Designing a nanobody against a DUF721 domain protein

A helical surface that mixes oily side chains with charged and polar ones poses a chemical problem: a binder must cover the nonpolar patches without stranding the polar groups beside them. The target here, a DUF721 domain-containing protein from a candidate division Zixibacteria bacterium, offers such a surface to a 125-residue nanobody. All structures and binding effects below are predictions, made by evaluating computer-built interfaces, and none is measured.

Target sequence: MAREPEKIGGLIAGYLDKLGFSSRLGKQEAVLHWSEIVGPRIAQETQAVRIDGDTLVVKVTQAAWRQQLSFLKGELLAKLDSKLEKGCIKDIRFI

Starting nanobody: QVQLVESGGGVVQTGDSLMLSCTVSGHILIPPDAGWFRQTPRKQREFVAAIDDSGTTTIYGNSVKGRFTVSRDNAKNMVYLRMNSLKPEDTAVYFCAVEFFGDDDLSRPEDYNYWGQGTQVTVSS

Folding the sequences together gives this model.
């Protein structure tokens, strides 16, 4: 299992936070690690494609899956909060 | 809307076997992780067993390991708990619960989003 790159000390993290990049890096982990976050079964039907502001955009191949994932949006946001920096993703848009 | 209904509870004797069933309804396309928990009046809710969405991973509470088996049939949206070698200490209300988008630790009741009403199991000495 690949680990995160070893942290460069708190100085660099603090500098990125000052510029707002830390929040952007947390959001991008949702796109980069989508399949690990939601598991292979859901990843077969979905793809996290981009971040628009605080919203994660997720492509869903079938309408029935899109409808069901929309009903489960709260659970999915809670999962993202548990795997990412809390609150960095505030909404999910399914396309 | 996701709904869970447990069945199969009843009164049995020490040493008996019993199978509990949990029907997961609500037009489910996305199979959830599932867990069994139990509650007595004097104790906190105890983890019994869990099974992941594919049925590949199962985990058991220490008090039931080796005696209980959790399984599932995703085509029927059913989750099962086979309870062998029952003891009076197994007397409880048994709850089925499911979690969508679960993590690796299936034993935490606070992570489960939907719960059944429970079924009583009573084991006579």
């Amino acid at each position: 299992m690949a680990r995160e790159p070893e942290k460069i000390g708190g100085l660099i993290a603090g500098y990125l936070d000052k510029l707002g990049f830390s929040s952007r890096l947390g959001k991008q982990e949702a796109v980069l690690h989508w399949s690990e976050i939601v598991g292979p079964r859901i990843a077969q039907e979905t793809q996290a494609v981009r971040i628009d502001g605080d919203t994660l955009v997720v492509k869903v191949t079938q309408a029935a899956w899109r409808q069901q994932l929309s009903f489960l949006k709260g659970e999915l946001l809670a999962k993202l909060d548990s795997k990412l920096e809390k609150g960095c993703i505030k909404d999910i848009r399914f396309i | 809307q996701v709904q869970l209904v447990e069945s199969g509870g009843g009164v049995v004797q020490t040493g008996d076997s019993l199978m509990l069933s949990c029907t997961v309804s609500g037009h489910i396309l996305i199979p959830p992780d599932a867990g069994w928990f139990r509650q007595t009046p004097r104790k906190q809710r105890e983890f019994v067993a869990a099974i992941d969405d594919s049925g590949t991973t199962t985990i058991y509470g220490n008090s039931v390991k080796g005696r209980f088996t959790v399984s599932r049939d995703n085509a029927k949206n059913m989750v099962y708990l086979r309870m062998n070698s029952l003891k009076p200490e197994d007397t409880a209300v048994y709850f089925c619960a499911v979690e969508f988008f679960g993590d690796d630790d299936l034993s935490r009741p606070e992570d489960y989003n939907y719960w059944g009403q429970g079924t009583q199991v009573t084991v006579s000495s």

Residues are numbered sequentially along each chain, without an antibody numbering scheme. At the start, the binder's CDR1 loop lies against target R41, I42, A64, W65, Q68 and L69, while CDR3 reaches target I42, L69, L72, E75, L76 and K79. Each mutant is made from the working design, the best so far, and compared with it.

1. What does H27Y, in CDR1, do? Result: The mutant ranks about the same and is not kept. Binder H27 forms a backbone hydrogen bond to target Q68, whereas tyrosine only grazes that residue. The larger ring brings no evident benefit.

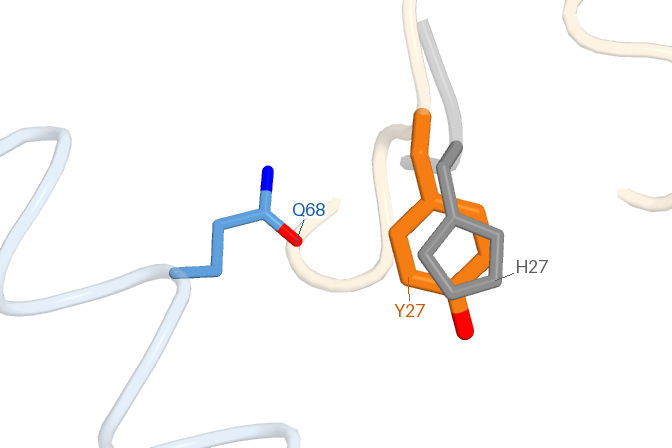
H27Y near target Q68, with the old side chain in gray, the new one in orange and target residues in blue. Each close-up shows one of several predicted models, with close polar atoms joined by dashes; a bond that most other predictions lack is treated as absent in the text.

2. How does D53P, in CDR2, fare? Result: It ranks better and becomes the working design. The aspartate hardly reaches target R41, but proline rests against it, plausibly suiting the arginine's hydrocarbon stem. The binder also repositions: its H27 gains target F71, its L29 moves from target A64 to Q67, and its I30 trades target I42 and L69 for A64. The benefit may therefore be spread across the interface.

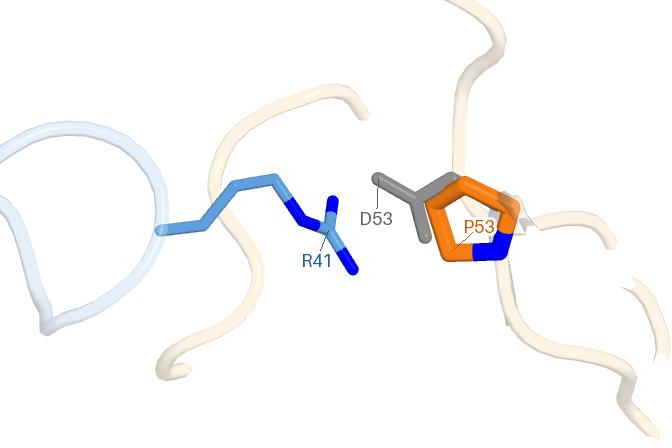
D53P and target R41, with the old binder laid onto the new pose.

3. What happens with D103P, in CDR3? Result: The ranking is essentially unchanged, so D103 stays. Its salt bridge to target K79 gives way to a faint proline contact, and CDR1 slides back toward its starting contacts. Either the salt bridge contributes little or the rearrangement offsets its loss.

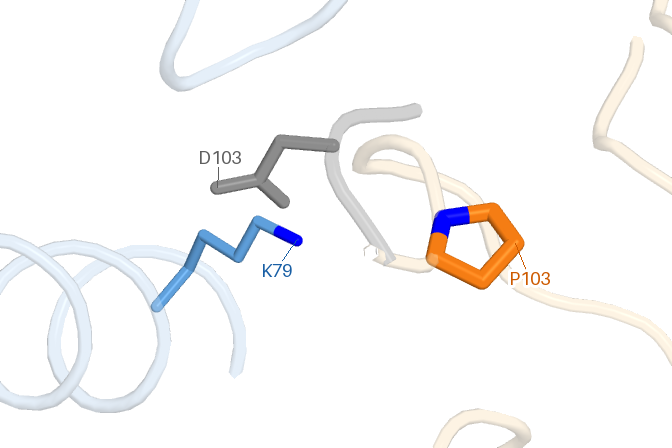
D103P and target K79, with the old binder laid onto the new pose.

4. Does L29I, a swap of isomers in CDR1, matter? Result: This mutant scores below the working design and is dropped. Leucine lies against target Q67, Q68 and F71; isoleucine keeps the backbone hydrogen bond to Q68 but leans on A64 instead. The binder moves, losing the salt bridge from its D33 to target R41 and the contact of its F100 with target Q68. Branching next to the backbone may fit this spot poorly.

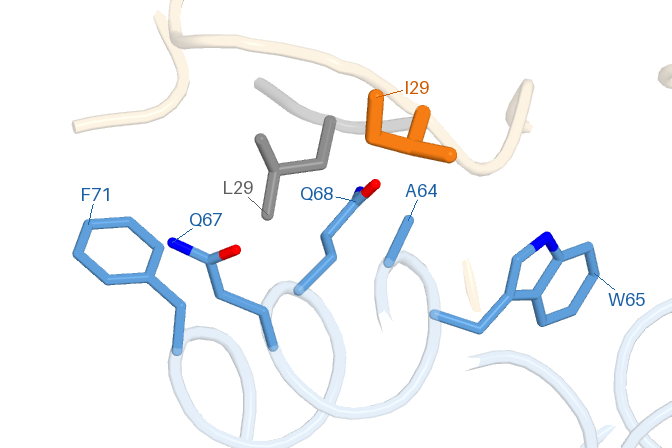
L29I among target A64, W65, Q67, Q68 and F71.

5. What is the effect of N113L, in CDR3? Result: It scores above the working design and is carried forward. Asparagine has only marginal contact with target E75 at this stage, while leucine settles against it. Fuller contact with the glutamate's side chain is a likely reason.

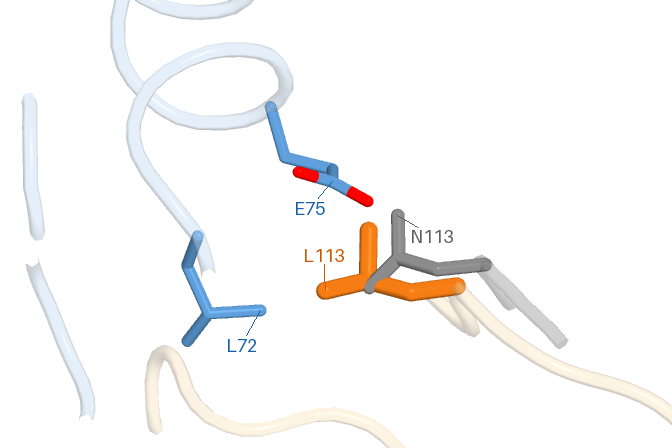
N113L beside target L72 and E75.

6. How do I28V and I30Y fare together in CDR1? Result: The pair ranks far worse and is discarded. The mutant cannot be placed reliably on the target, so its contacts are unknown. Binder I28 only brushes target Q68, whereas I30 nestles against target A64, W65 and Q68, with a backbone hydrogen bond to Q68. Tyrosine could be too bulky there, but neither mutation is tested alone.

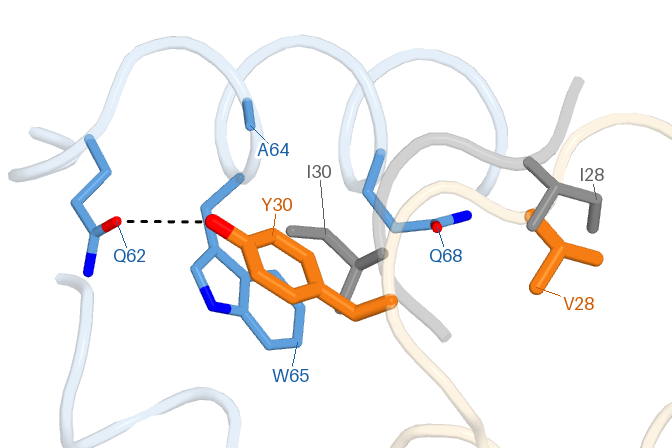
I30Y and I28V, with target Q62, A64, W65 and Q68.

7. What follows from F101L, in CDR3? Result: The mutant scores level with the working design, which keeps F101. Phenylalanine contacts target I42, E75, L76 and K79. Leucine retains I42, E75 and L76, adds L72, and meets K79 through a backbone hydrogen bond. This largely nonpolar patch appears to accept a sizeable hydrophobic side chain whether or not it is aromatic.

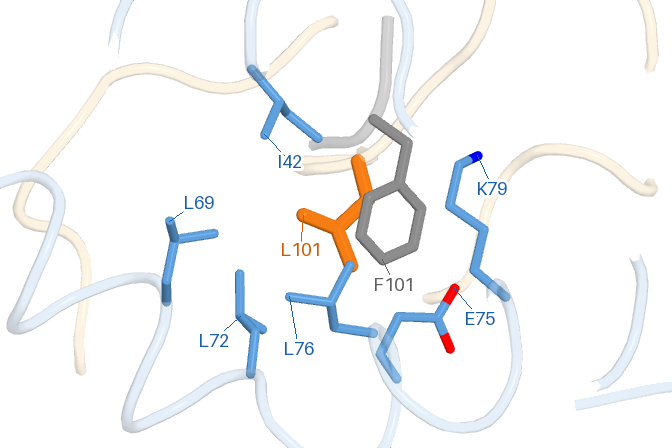
F101L with target I42, L69, L72, E75, L76 and K79, the old binder laid onto the new pose.

8. And F100H, one position earlier? Result: It scores far below the working design and is set aside. Binder F100 lies against target Q68 and L72, but no dependable binding arrangement emerges with histidine. A smaller, more polar ring is probably a poor cover for the target's leucine.

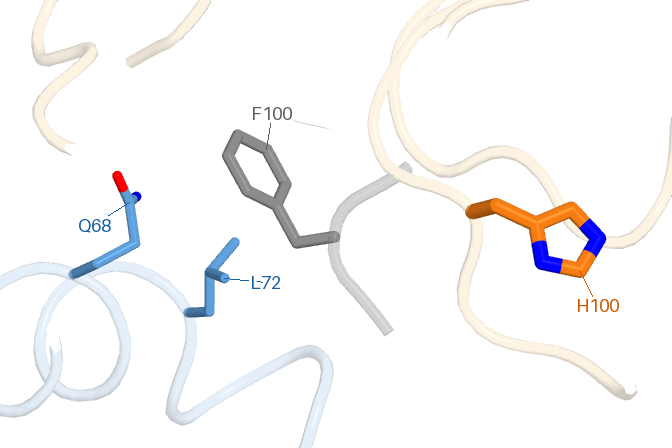
F100H near target Q68 and L72, with the mutant laid onto the earlier design's pose.

9. What does D33S do in CDR1? Result: It ranks no differently to speak of, and is not adopted. The aspartate's salt bridge to target R41 disappears and serine finds no lasting partner, although binder P31 gains a backbone hydrogen bond to R41. The salt bridge seems dispensable.

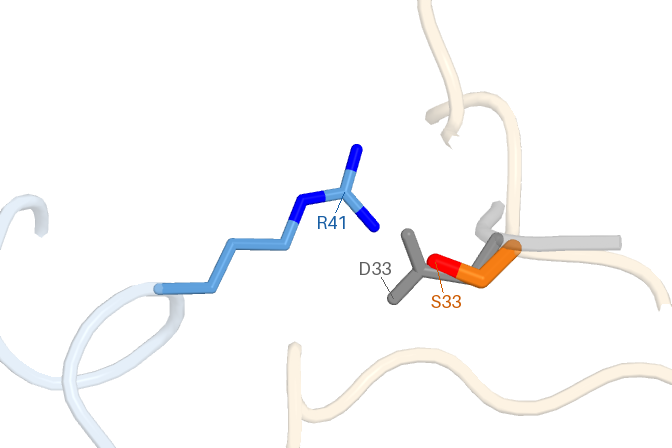
D33S beside target R41.

10. How does L113Q, in CDR3, compare? Result: The two rank about equally, and L113 remains. Glutamine lies against target E75 just as leucine does. Since a polar side chain serves as well, the earlier gain over asparagine more likely reflects fit against E75 than hydrophobicity.

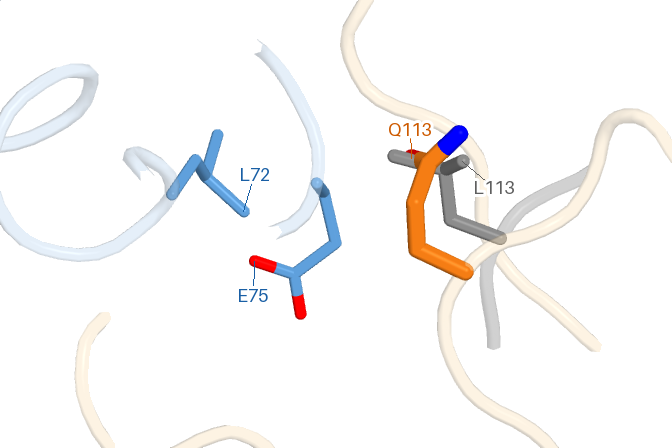
L113Q beside target L72 and E75.

11. What comes of combining L29A in CDR1 with F100W in CDR3? Result: The double mutant ranks better, and both mutations enter the working design. Alanine gives up leucine's contact with target F71 but keeps Q67, Q68 and the backbone hydrogen bond to Q68. Tryptophan meets the same target residues as phenylalanine, Q68 and L72. Its broader ring may cover them more fully, and alanine may ease crowding, but the credit cannot be divided.

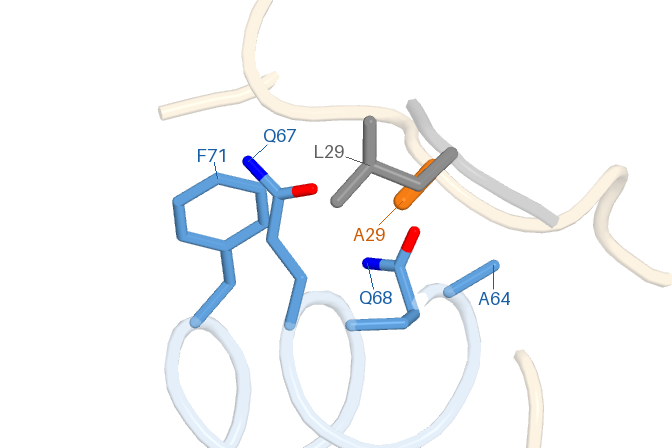
L29A with target A64, Q67, Q68 and F71.

12. What about I30M in CDR1 together with F101V in CDR3? Result: This combination ranks far worse and is not kept. Its placement is too uncertain to give contacts. It alters both binder I30, on target A64, W65 and Q68, and binder F101, on target I42, L76 and K79. Methionine may fit the first patch loosely, or valine may be too short for the second; either or both could be responsible.

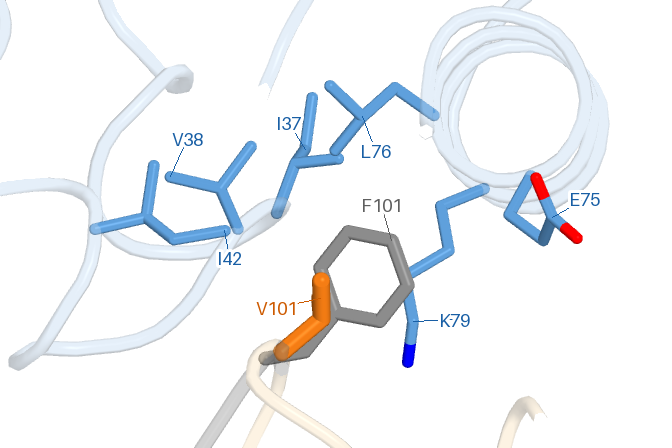
F101V with target I37, V38, I42, E75, L76 and K79.

13. How does CDR1 respond to H27T with I30V? Result: The pair scores on a par with the working design, which stays as it is. Threonine preserves histidine's contact with target F71, valine preserves isoleucine's with target A64, W65 and Q68, and both keep their backbone hydrogen bonds to Q68. Such bonds need no particular side chain, and valine shares isoleucine's branching, which may explain the tolerance.

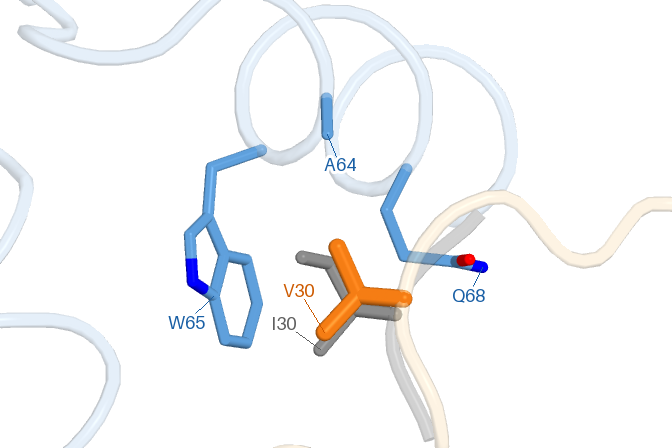
I30V against target A64, W65 and Q68.

14. What happens when F101E puts a charge in CDR3? Result: The mutant ranks worse, so F101 is retained. Glutamate forms a salt bridge with target K79, touches V38 and bonds backbone to backbone with R41. It loses phenylalanine's contacts with target I42 and L76, however, and binder L113 leaves target E75. The new polar contacts apparently cannot repay the lost nonpolar ones.

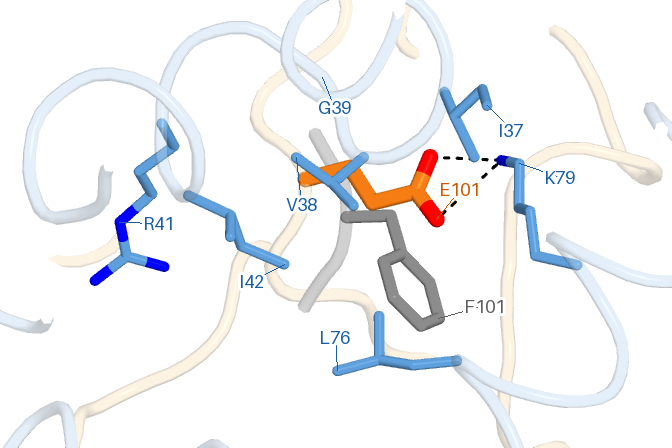
F101E with target I37, V38, G39, R41, I42, L76 and K79.

15. How does the shorter acid, F101D, fare? Result: It scores far below the working design and is also dropped. Aspartate makes the same salt bridge to target K79 and backbone bond to R41, but lacks glutamate's contact with V38 as well as phenylalanine's with I42 and L76. Binder D33 also loses its salt bridge to target R41. With less hydrocarbon, aspartate presumably leaves the patch even more bare.

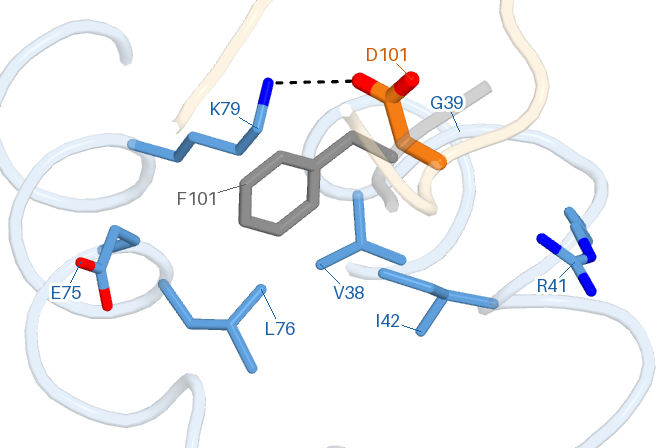
F101D with target V38, G39, R41, I42, E75, L76 and K79.

16. What does H27Y do when paired with I28L in CDR1? Result: Together they rank worse, and neither is kept. Tyrosine keeps target F71 and hydrogen-bonds to Q67, but histidine's backbone bond to Q68 is gone. Leucine, like isoleucine, only skims the target, and binder F101 loses target L76. H27Y alone was neutral, which casts suspicion on I28L, though that comparison used an earlier design.

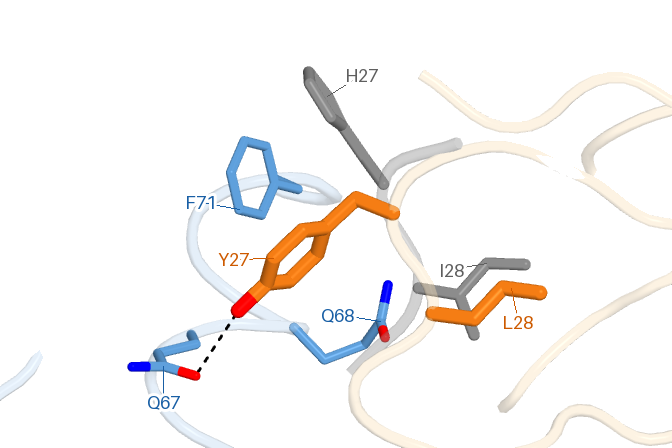
H27Y and I28L, with target Q67, Q68 and F71.

17. What is the effect of I28E alone, in CDR1? Result: The mutant ranks far worse, and I28 stays. Neither side chain does more than brush the target near Q68, so direct contacts do not explain the drop. Its neighbors suffer, though: binder H27 loses its backbone hydrogen bond to target Q68, and binder A29 no longer rests against that residue. Isoleucine may help hold the loop in shape.

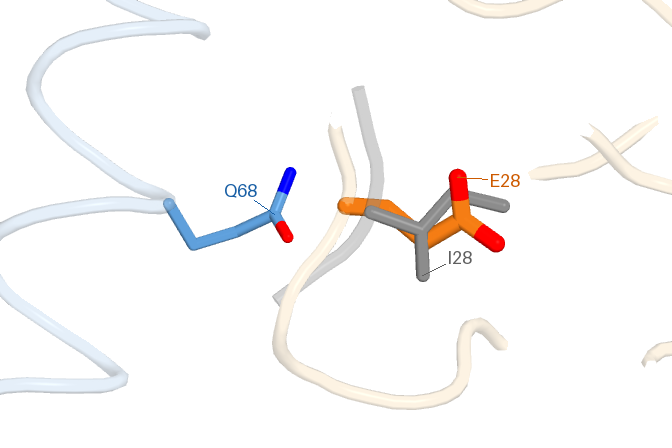
I28E near target Q68.

18. What does D33P do in CDR1? Result: It scores above the working design and is adopted. Proline lies against target R41 in place of the aspartate's salt bridge, and binder E99 now pairs with that arginine. Binder P53 loses R41, while binder F101 gains target L72 and binder D103 gains target P40. Serine here was neutral, so the benefit probably comes from proline's shape or rigidity rather than simply from removing the charge.

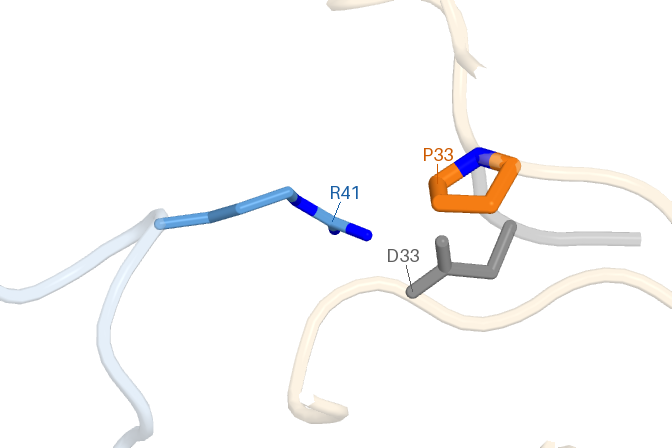
D33P beside target R41.

The best design overall carries L29A, D33P, D53P, F100W and N113L. It ranks far better than the start, and its predicted interface is of moderate confidence.

Final nanobody: QVQLVESGGGVVQTGDSLMLSCTVSGHIAIPPPAGWFRQTPRKQREFVAAIDPSGTTTIYGNSVKGRFTVSRDNAKNMVYLRMNSLKPEDTAVYFCAVEWFGDDDLSRPEDYLYWGQGTQVTVSS

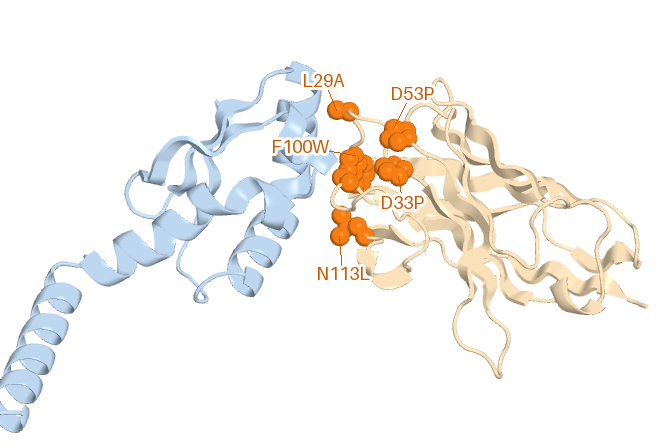
The whole final complex, with the target in pale blue, the binder in pale orange and the side chains that differ from the start as orange spheres.

What does this target want from a binder? The predictions favor large hydrophobic side chains in CDR3. Binder W100 covers target W65, Q68 and L72 and makes a backbone hydrogen bond to R41; phenylalanine is workable there, but histidine is strongly disfavored. Binder 101 does best with phenylalanine or leucine over target I42, L72 and L76. Acids there are best avoided, even though they pair with target K79.

In CDR1, the predictions favor backbone hydrogen bonds from binder 27, 29 and 30 to target Q68. Position 27 tolerates several side chains, 29 takes alanine or leucine but fares worse with isoleucine, and 30 suits isoleucine or valine. Tyrosine and methionine at 30, and valine at 101, appear only in poorly ranked pairs and remain suspect. Binder I28 is best left in place despite its slight contact, and above all should not become glutamate.

Around the edge, the predictions favor proline at binder 33 against target R41, with binder E99 supplying the opposite charge. Proline at binder 53 helped when introduced, though it no longer rests on R41. Target E75 is best met by leucine or glutamine at binder 113, alongside a hydrogen bond from binder Y114. Throughout, close fit and nonpolar coverage count for more in these predictions than individual salt bridges.